The target is the transcription antitermination protein NusB from Ureaplasma.

Target sequence: MKQVLSQRQKRIKLFQFIYSYIMYKVDHQRALDRAVEMFSEGLDWLPAAEYYLENQKTLVTEIQPYLKDGWIWERLPYAEQALMLAILSESKTLKTPKSIIINEAVEIIKDFCDLKSYKYINSVLDAILK

Starting nanobody, numbered sequentially along the chain: QVQLQESGGGSVQAGGSLTLSCAASGYTSSIKLMGWFRQAPGKENEGVAAIRISDGSTTYADSVKGRFTISRDNAKDTVYLRMNSLKPEDTAIYYCASVAINRALGRLQTYWGQGTQVTVSS

Backbone model:
């Protein structure tokens, strides 16, 4: 019998799912299988993974206007890309309050991203979250 | 394309037991995961238990671990949630869910039952 993950752990799992998808250029049919495998633990978060898989390009389009002048999405580190996509996918599906999302995103940045990106990512998330 | 029908809800005193069942019908061969969610008044929808169709592996919410058991009857496309040592905090509407992969559309599809009420009185 496996342990049930906390909301923070499920959020990190979504981040890791998206990160590996981007980094390893996972085939779409394979990604569907991986989503079922990974989110059988944390089933309430499967909709966020599903949303990402269905809306990848739309999500990038929504983020792009809020990047700093001269910054190109494709040149951002994969961890930063995955974080923003995970947070936006959570926001679109789970209705987590903005203040909670931003606090939790900060914790993921500290653990998985370049700390120099903290203010920048926080600014982008504050602008795109409702 | 997939229909889910829950049954087995009702009222019970704290410490009691209930078993919920969920019968799947329609295009059930596409189902990869089945599970149970619950929603108590004023609370978020919470995943309770799930079973992976491919290998029968199970997962549980911490709040129900050791008290609830999910199982499946492959011959009838039916999953069960046996709930023992029920607490007032378990009072909720329980929903069956199934996750299917639609390969032609390249999507996951989640199907929900209508829900069954479980009430645990102290």
């Amino acid at each position: 019998m496996k342990q049930v993950l906390s909301q923070r752990q499920k959020r990190i799992k979504l981040f890791q799912f998206i990160y590996s998808y981007i980094m390893y250029k996972v085939d779409h049919q394979r990604a569907l299988d991986r989503a079922v495998e990974m989110f059988s633990e944390g089933l309430d978060w499967l909709p966020a993974a599903e949303y990402y898989l269905e809306n990848q390009k739309t999500l990038v389009t929504e983020i792009q206007p809020y990047l700093k002048d001269g910054w190109i999405w494709e040149r951002l580190p994969y961890a930063e890309q995955a974080l923003m996509l995970a947070i936006l996918s959570e926001s679109k599906t789970l209705k987590t309050p903005k203040s909670i999302i931003i606090n939790e995103a900060v914790e993921i940045i500290k653990d998985f991203c370049d700390l120099k990106s903290y203010k920048y990512i926080n600014s982008v998330l504050d602008a795109i979250l409702k | 394309q997939v229909q889910l029908q829950e049954s087995g809800g009702g009222s019970v005193q704290a410490g009691g037991s209930l078993t919920l069942s969920c019968a799947a019908s329609g295009y059930t061969s596409s189902i990869k995961l089945m599970g149970w969610f619950r929603q108590a008044p004023g609370k978020e929808n919470e995943g309770v238990a799930a079973i992976r169709i491919s290998d029968g592996s199970t997962t549980y919410a911490d709040s129900v671990k050791g008290r609830f058991t999910i199982s499946r009857d492959n011959a009838k496309d039916t999953v069960y949630l046996r709930m023992n040592s029920l607490k007032p905090e378990d009072t909720a509407i329980y929903y069956c869910a199934s996750v299917a992969i639609n390969r032609a559309l390249g999507r996951l599809q989640t199907y929900w039952g209508q829900g069954t009420q479980v009430t645990v009185s102290s």

Every structure and change in binding described here is a prediction, not a measurement.

## Candidate 1

Q: Binder T59 hydrogen-bonds to the backbone of target S40 and touches E41, while binder R107 forms a salt bridge with target E54. Does T59L/R107H reduce affinity?

A: Yes, predicted affinity falls sharply against the starting design, which remains the baseline. No reliable binding arrangement emerges. Leucine lacks threonine's hydroxyl and histidine is mostly uncharged, so both polar links are probably lost.

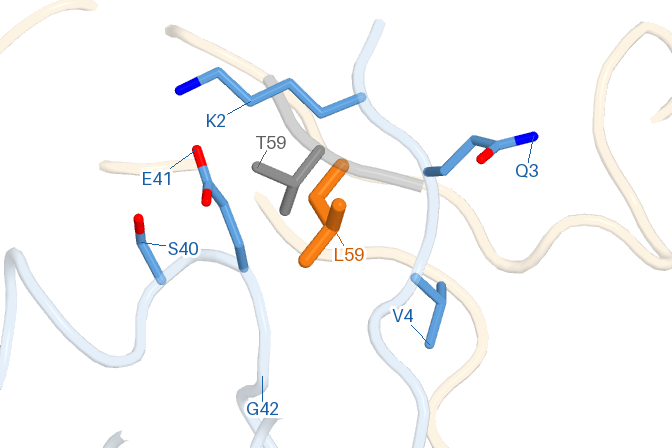
Binder change T59L, with the old side chain gray, the new one orange, and target residues including S40 and E41 blue. Dashes in these pictures mark polar contacts in a single prediction; the text goes by what most predictions agree on, which may be fewer bonds.

## Candidate 2

Q: Binder A50 only grazes target S40 and L43, and binder L108 rests on target L32, L46 and E50. What does A50Y/L108I do to affinity?

A: It raises predicted affinity, making this the new baseline. Y50 reaches target V4, E41 and L43, and I108 adds target V36. Binder T58 gains a backbone hydrogen bond with target K2, although binder R52 and T59 lose their bonds to target S40. Fuller hydrophobic packing is the likely benefit, but neither change can be credited alone.

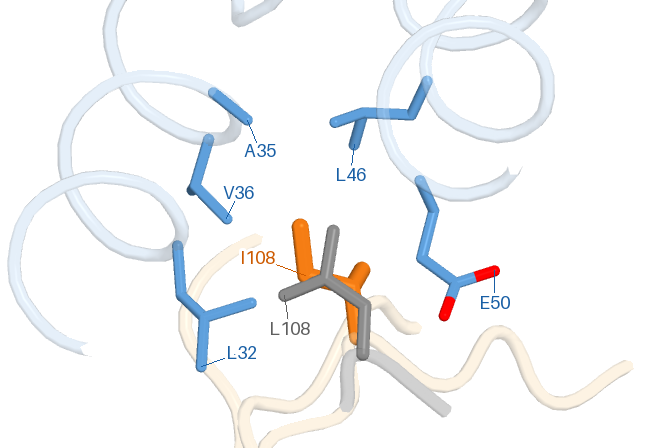
Binder change L108I beside target L32, V36, L46 and E50.

## Candidate 3

Q: Binder K32 touches target V36, binder L33 and Y50 share target L43, and binder I108 covers target L32, V36 and L46. True or false: K32R/L33K/Y50E/I108D would favor binding.

A: False; it is predicted to disfavor binding strongly. The model finds no convincing complex. Three hydrophobic side chains become charged, and burying those charges against nonpolar surface is probably costly.

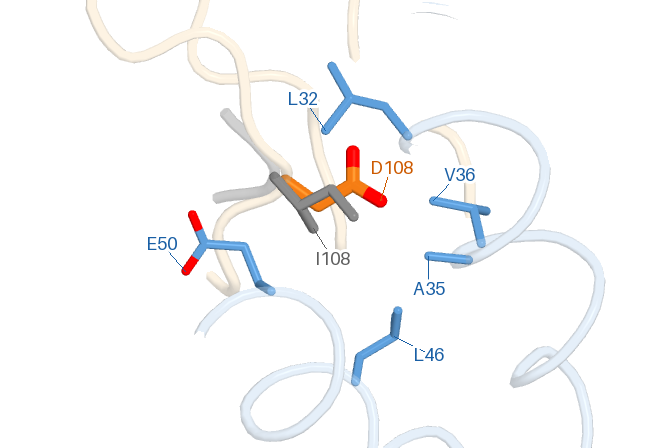
Binder change I108D, overlaid on the baseline's pose, near target L32, V36, L46 and E50.

## Candidate 4

Q: Binder Y50 lies against target V4, E41 and L43, while binder R103 hydrogen-bonds to target Q29 and pairs with D33. Could Y50W/R103P cost the binder some grip?

A: Yes, the modelled grip loosens. W50 keeps only target L43, and P103 merely brushes target Q29. Binder F37 and V99 also lose packing. These losses seem to outweigh new links, including a salt bridge from binder K32 to target D33.

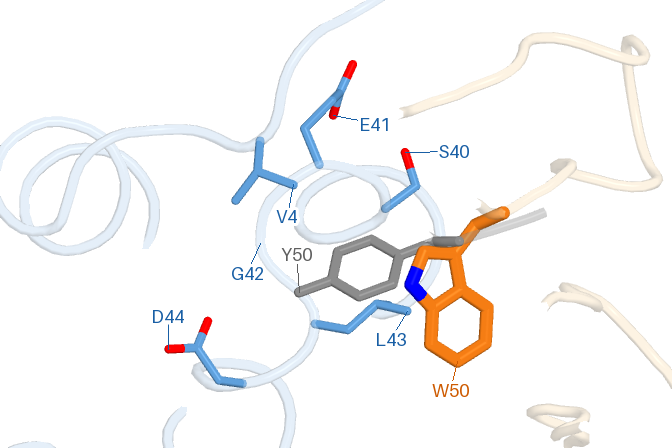
Binder change Y50W with target V4, E41 and L43.

## Candidate 5

Q: Binder L33 meets target S40 and L43, binder T58 and T59 hold the target's N-terminal segment, and binder I108 sits on target L32, V36 and L46. Statement: L33E/T58K/T59V/I108H would impair recognition. True?

A: True, predicted recognition is severely impaired. With no dependable structure, the new contacts are unknown. Glutamate and histidine plausibly suit the hydrophobic surface less well than leucine and isoleucine do.

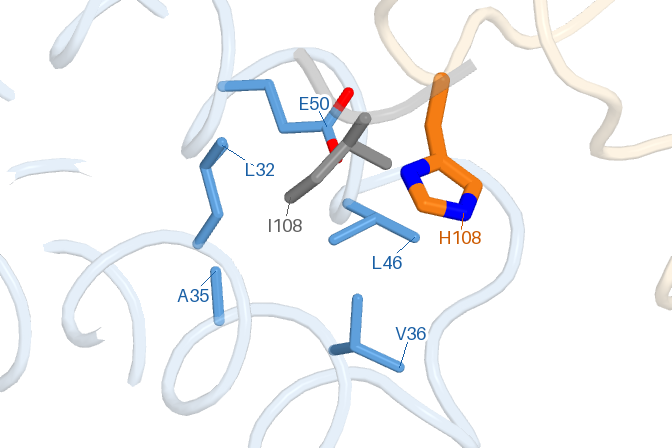
Binder change I108H among target L32, V36, L46 and E50.

## Candidate 6

Q: Binder L33 and V99 both touch target L43, binder T58 bonds to target K2, and binder R103 engages target Q29 and D33. With L33Y/T58N/V99D/R103K, would the complex be more or less stable?

A: Much less stable, by prediction, and the binder finds no clear placement. One suspect is D99, which brings a charge beside target L43 and L46, though the other changes may contribute.

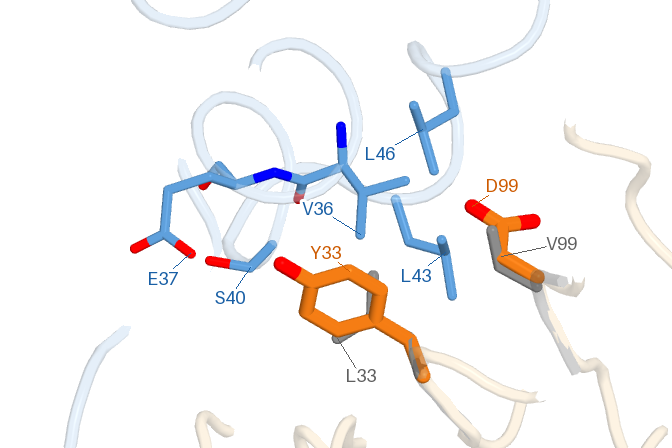
Binder changes L33Y/V99D, superimposed on the baseline's pose, with target V36, S40, L43 and L46.

## Candidate 7

Q: Binder L33 touches target S40 and L43, and binder T59 lies along target K2 to V4 and E41. Binder R52 and R103 form salt bridges with target E37 and D33, respectively. Does L33V/R52L/T59I/R103Y reduce affinity?

A: Yes, computed affinity decreases. V33 retains only target L43, L52 and I59 touch target S40, and Y103 hydrogen-bonds to target D33. Both salt bridges disappear, as does binder T58's backbone bond to target K2, and the new contacts apparently cannot compensate.

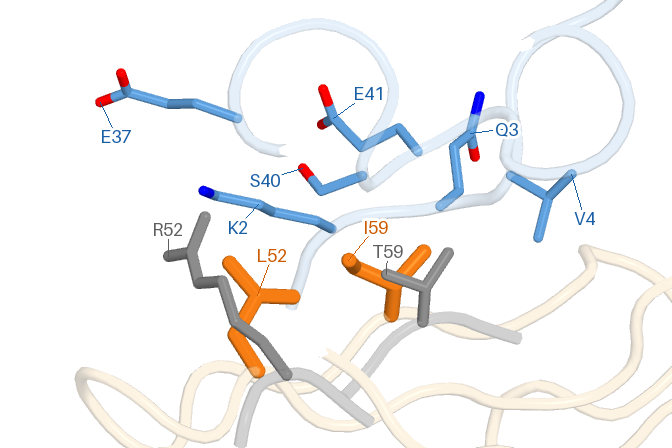
Binder changes R52L/T59I near target K2, V4, E37, S40 and E41.

## Candidate 8

Q: Binder L33 contacts target S40 and L43, binder T58 and T59 meet target K2, and binder I108 touches target L32, V36, L46 and E50. What does L33Y/T58D/T59F/I108K do to affinity?

A: It greatly lowers predicted affinity, leaving no trustworthy complex to inspect. Despite nearby target E50, lysine may be a poor match for a largely nonpolar site, and the aromatic rings may crowd their neighbors.

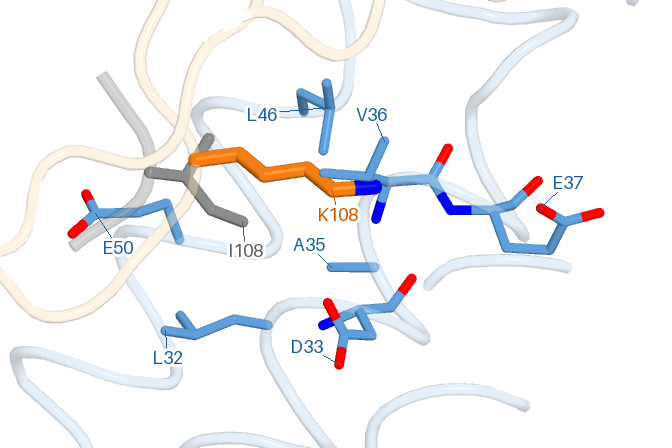
Binder change I108K, placed on the baseline's pose, beside target L32, V36, L46 and E50.

## Candidate 9

Q: Binder R52 pairs with target E37 but lies near the similarly charged target K2. The backbone of binder G106 hydrogen-bonds to target H28. True or false: R52K/G106E would favor binding.

A: False; predicted binding is essentially unaffected, so the baseline stays. K52 keeps the salt bridge. E106 preserves the backbone bond, leans on target H28 and hydrogen-bonds to target Q29. The contacts do not explain why these additions bring no clear gain.

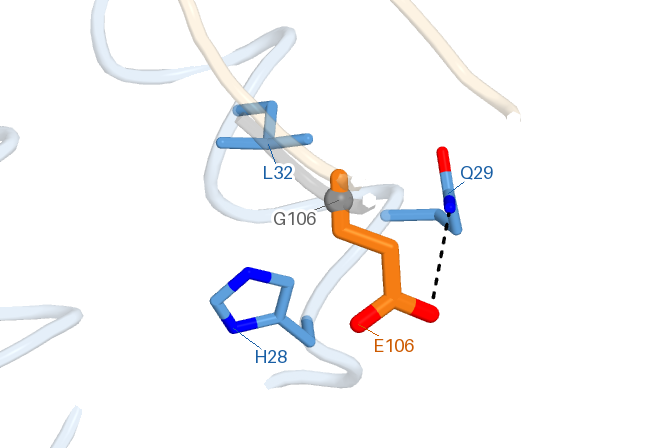
Binder change G106E with target H28, Q29 and L32.

## Candidate 10

Q: Binder R52 pairs with target E37, and binder S57 has no lasting contact. Binder V99 touches target L43 and L46, and binder G106 bonds to target H28. Could R52K/S57V/V99A/G106E cost the binder some grip?

A: No, the predicted grip tightens greatly, and all four changes enter the baseline. V57 rests on target K2, A99 only skims target L43 and L46, and binder A61 gains target V4. K52 and E106 bond as in candidate 9. Since that pair alone makes little difference, the gain seems to need S57V, V99A or both, perhaps through closer seating against the target's N-terminus.

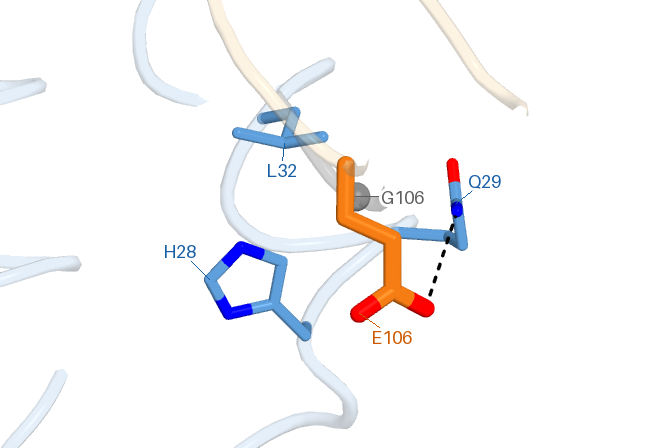
Binder change G106E in this candidate, beside target H28, Q29 and L32.

## Candidate 11

Q: Binder V57 touches target K2, binder R103 pairs with target D33, binder E106 bonds to target H28 and Q29, and binder I108's backbone bonds to target E50. Statement: V57T/R103E/E106Y/I108P would impair recognition. True?

A: True, recognition is expected to suffer badly, and no credible docking results. E103 would probably repel target D33, while proline has no backbone NH to offer target E50.

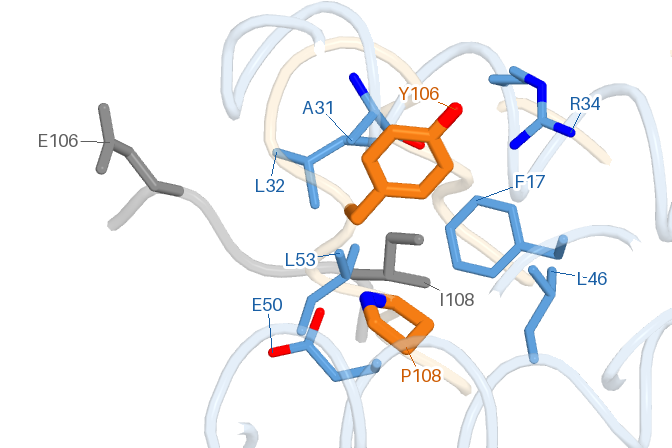
Binder changes E106Y/I108P, overlaid on the baseline's pose, near target L32, L46, E50 and L53.

## Candidate 12

Q: Binder L33, I101 and I108 surround target V36, while binder Y50 spans target V4, E41 and L43. With L33I/Y50I/I101V/I108P, would the complex be more or less stable?

A: Far less stable in the model, and the binder shifts position. I33 keeps target V36 and S40, but I50 hardly reaches the target. V101 loses target D33, and P108 gives up target V36 and the backbone bond to E50 while gaining L53. Poorer fit at several sites is the likely cause.

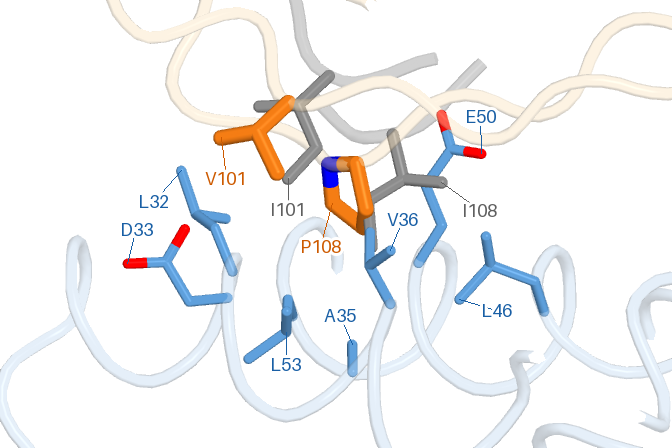
Binder changes I101V/I108P with target L32, D33, V36, L46 and E50.

## Candidate 13

Q: Binder L33 touches target V36 and S40, binder Y50 and T59 share target V4 and E41, and binder A99 grazes target L43 and L46. Does L33Y/Y50S/T59L/A99T reduce affinity?

A: Yes, predicted affinity drops steeply. The binder moves, with Y33 and T99 against target V36, S50 scarcely in contact, and L59 retaining only target E41. Binder K52 loses its salt bridge and binder V57 leaves target K2. A weaker hold on the target's N-terminus probably contributes.

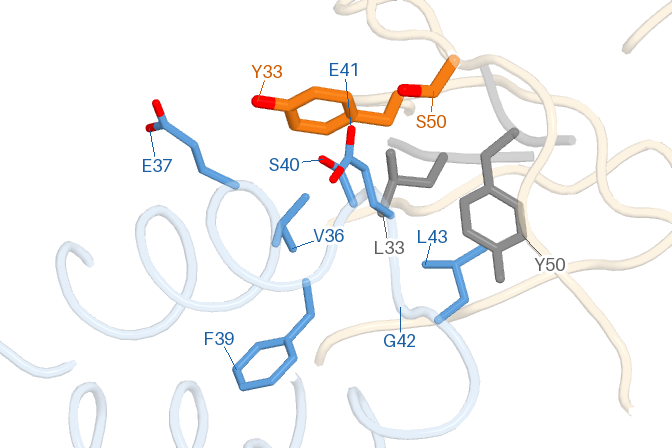
Binder changes L33Y/Y50S near target V36, E37, S40, E41 and L43.

## Candidate 14

Q: Binder Y50 covers target V4, E41 and L43, and binder I101 covers target L32, D33 and V36. What does Y50A/I101V do to affinity?

A: It lowers computed affinity by a wide margin. A50 just brushes target S40, and V101 keeps only target L32. Both changes remove bulk without adding charge, suggesting that filling space matters, although their separate costs are unknown.

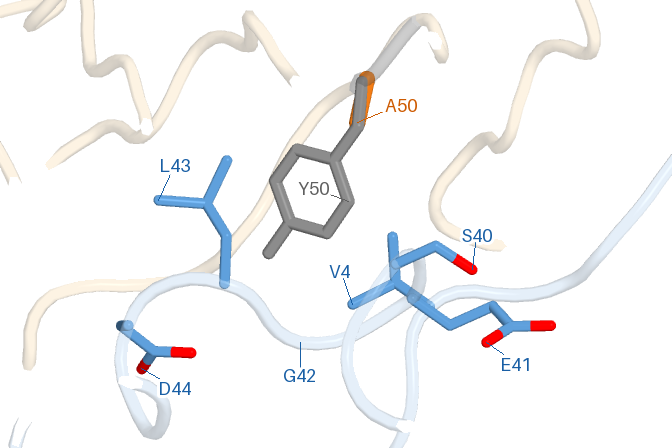
Binder change Y50A beside target V4, S40, E41 and L43.

## Candidate 15

Q: Binder L33 and I108 touch target V36, binder R107 now forms its salt bridge with target E50, and binder T110 rests on target P47. True or false: L33V/R107S/I108P/T110R would favor binding.

A: False; predicted binding is much weaker, with no well-defined complex. Target E50 would plausibly lose both its salt bridge to binder position 107 and its bond to the backbone at 108.

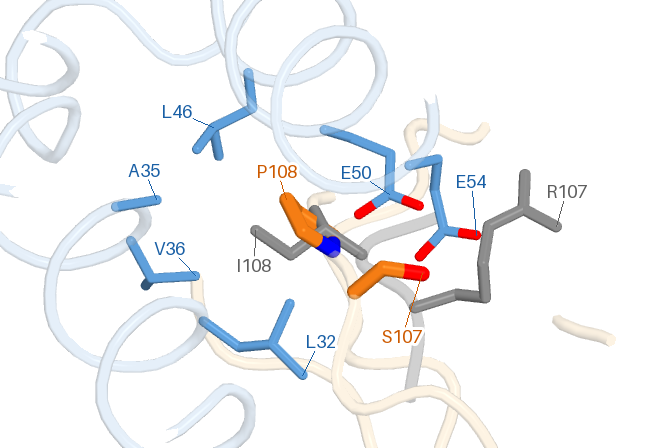
Binder changes R107S/I108P, placed on the baseline's pose, with target L32, L46, E50 and E54.

## Candidate 16

Q: Binder Y50 contacts target V4, E41 and L43, and binder I101 contacts target L32, D33 and V36. Binder R103 and R107 pair with target D33 and E50, respectively. Could Y50D/I101D/R103K/R107F cost the binder some grip?

A: Yes, the modelled grip loosens drastically, and the binder cannot be placed reliably. Both aspartates would face hydrophobic and acidic neighbors, probably combining costly burial with repulsion. F107 also cannot form a salt bridge.

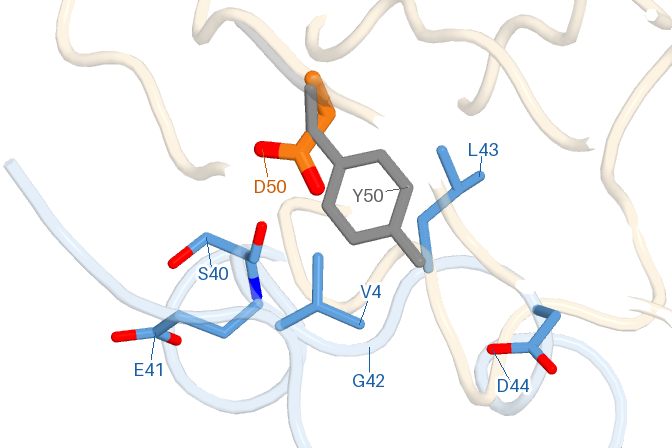
Binder change Y50D, superimposed on the baseline's pose, near target V4, E41, L43 and D44.

## Candidate 17

Q: Binder Y50 touches target V4, E41 and L43. Binder K52 and R103 pair with target E37 and D33, and binder E106 bonds to target H28 and Q29. Statement: Y50L/K52N/R103N/E106D would impair recognition. True?

A: True, predicted recognition declines. L50 keeps target E41 and L43 but misses V4, both asparagines make only glancing contact, and D106 holds target H28 without Q29. Shorter reach and lost salt bridges are the likely reasons.

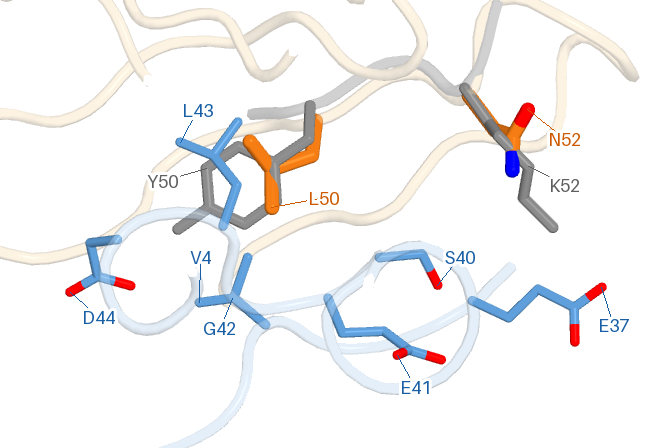
Binder changes Y50L/K52N with target V4, E37, S40, E41 and L43.

## Candidate 18

Q: Binder K52 forms a salt bridge with target E37, and binder A99 lightly contacts target L43 and L46. With K52Q/A99R, would the complex be more or less stable?

A: The predicted complex is much less stable. Q52 loses the salt bridge. R99 touches target L46 and hydrogen-bonds to the backbone of target G42, but binder K32, F37 and Y50 lose target V36, D44 and V4, respectively. The long arginine may wedge the surfaces apart.

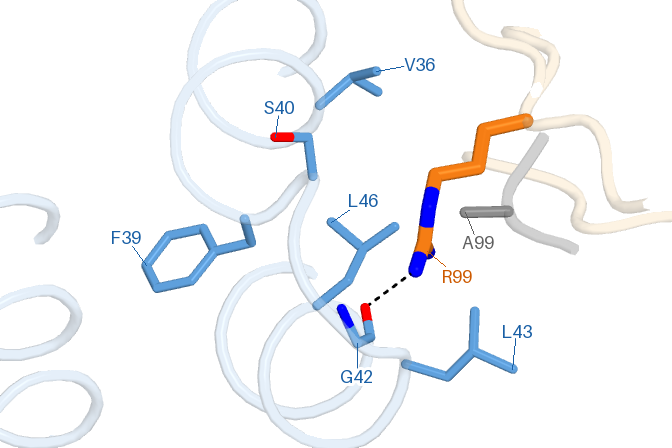
Binder change A99R among target V36, G42, L43 and L46.

## The final design

Candidate 10 is the best overall, carrying A50Y/R52K/S57V/V99A/G106E/L108I, with predicted binding far better than the starting design's.

Final sequence: QVQLQESGGGSVQAGGSLTLSCAASGYTSSIKLMGWFRQAPGKENEGVAYIKISDGVTTYADSVKGRFTISRDNAKDTVYLRMNSLKPEDTAIYYCASAAINRALERIQTYWGQGTQVTVSS

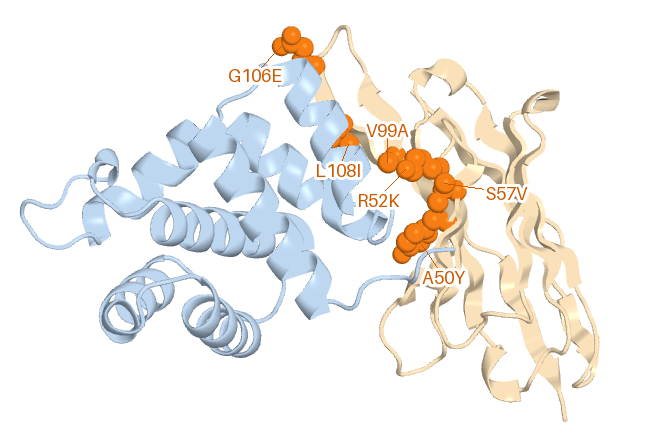
The whole final complex, with the target pale blue, the binder pale orange, and side chains that differ from the start as orange spheres.

The predictions favor a hydrophobic center with polar partners around it, though single-position preferences are inferred from grouped changes. Binder L33, I101 and I108 supply aliphatic side chains for the patch formed by target L32, V36 and L46. Tyrosine at binder position 50 spans target V4, E41 and L43. Binder V57 and T59 lie against the target's N-terminus, which binder T58 and Y60 secure through backbone hydrogen bonds.

Around that center, the favored design sets positive binder K52, R103 and R107 opposite target E37, D33 and E50. Binder E106 reaches target H28 and Q29, with no benefit shown on its own, and binder position 99 appears best kept small and nonpolar.

The predictions disfavor combinations that put charges at binder positions 33, 50, 99, 101 or 108, shrink 50 and 101, place proline at 108, or remove the surrounding salt bridges.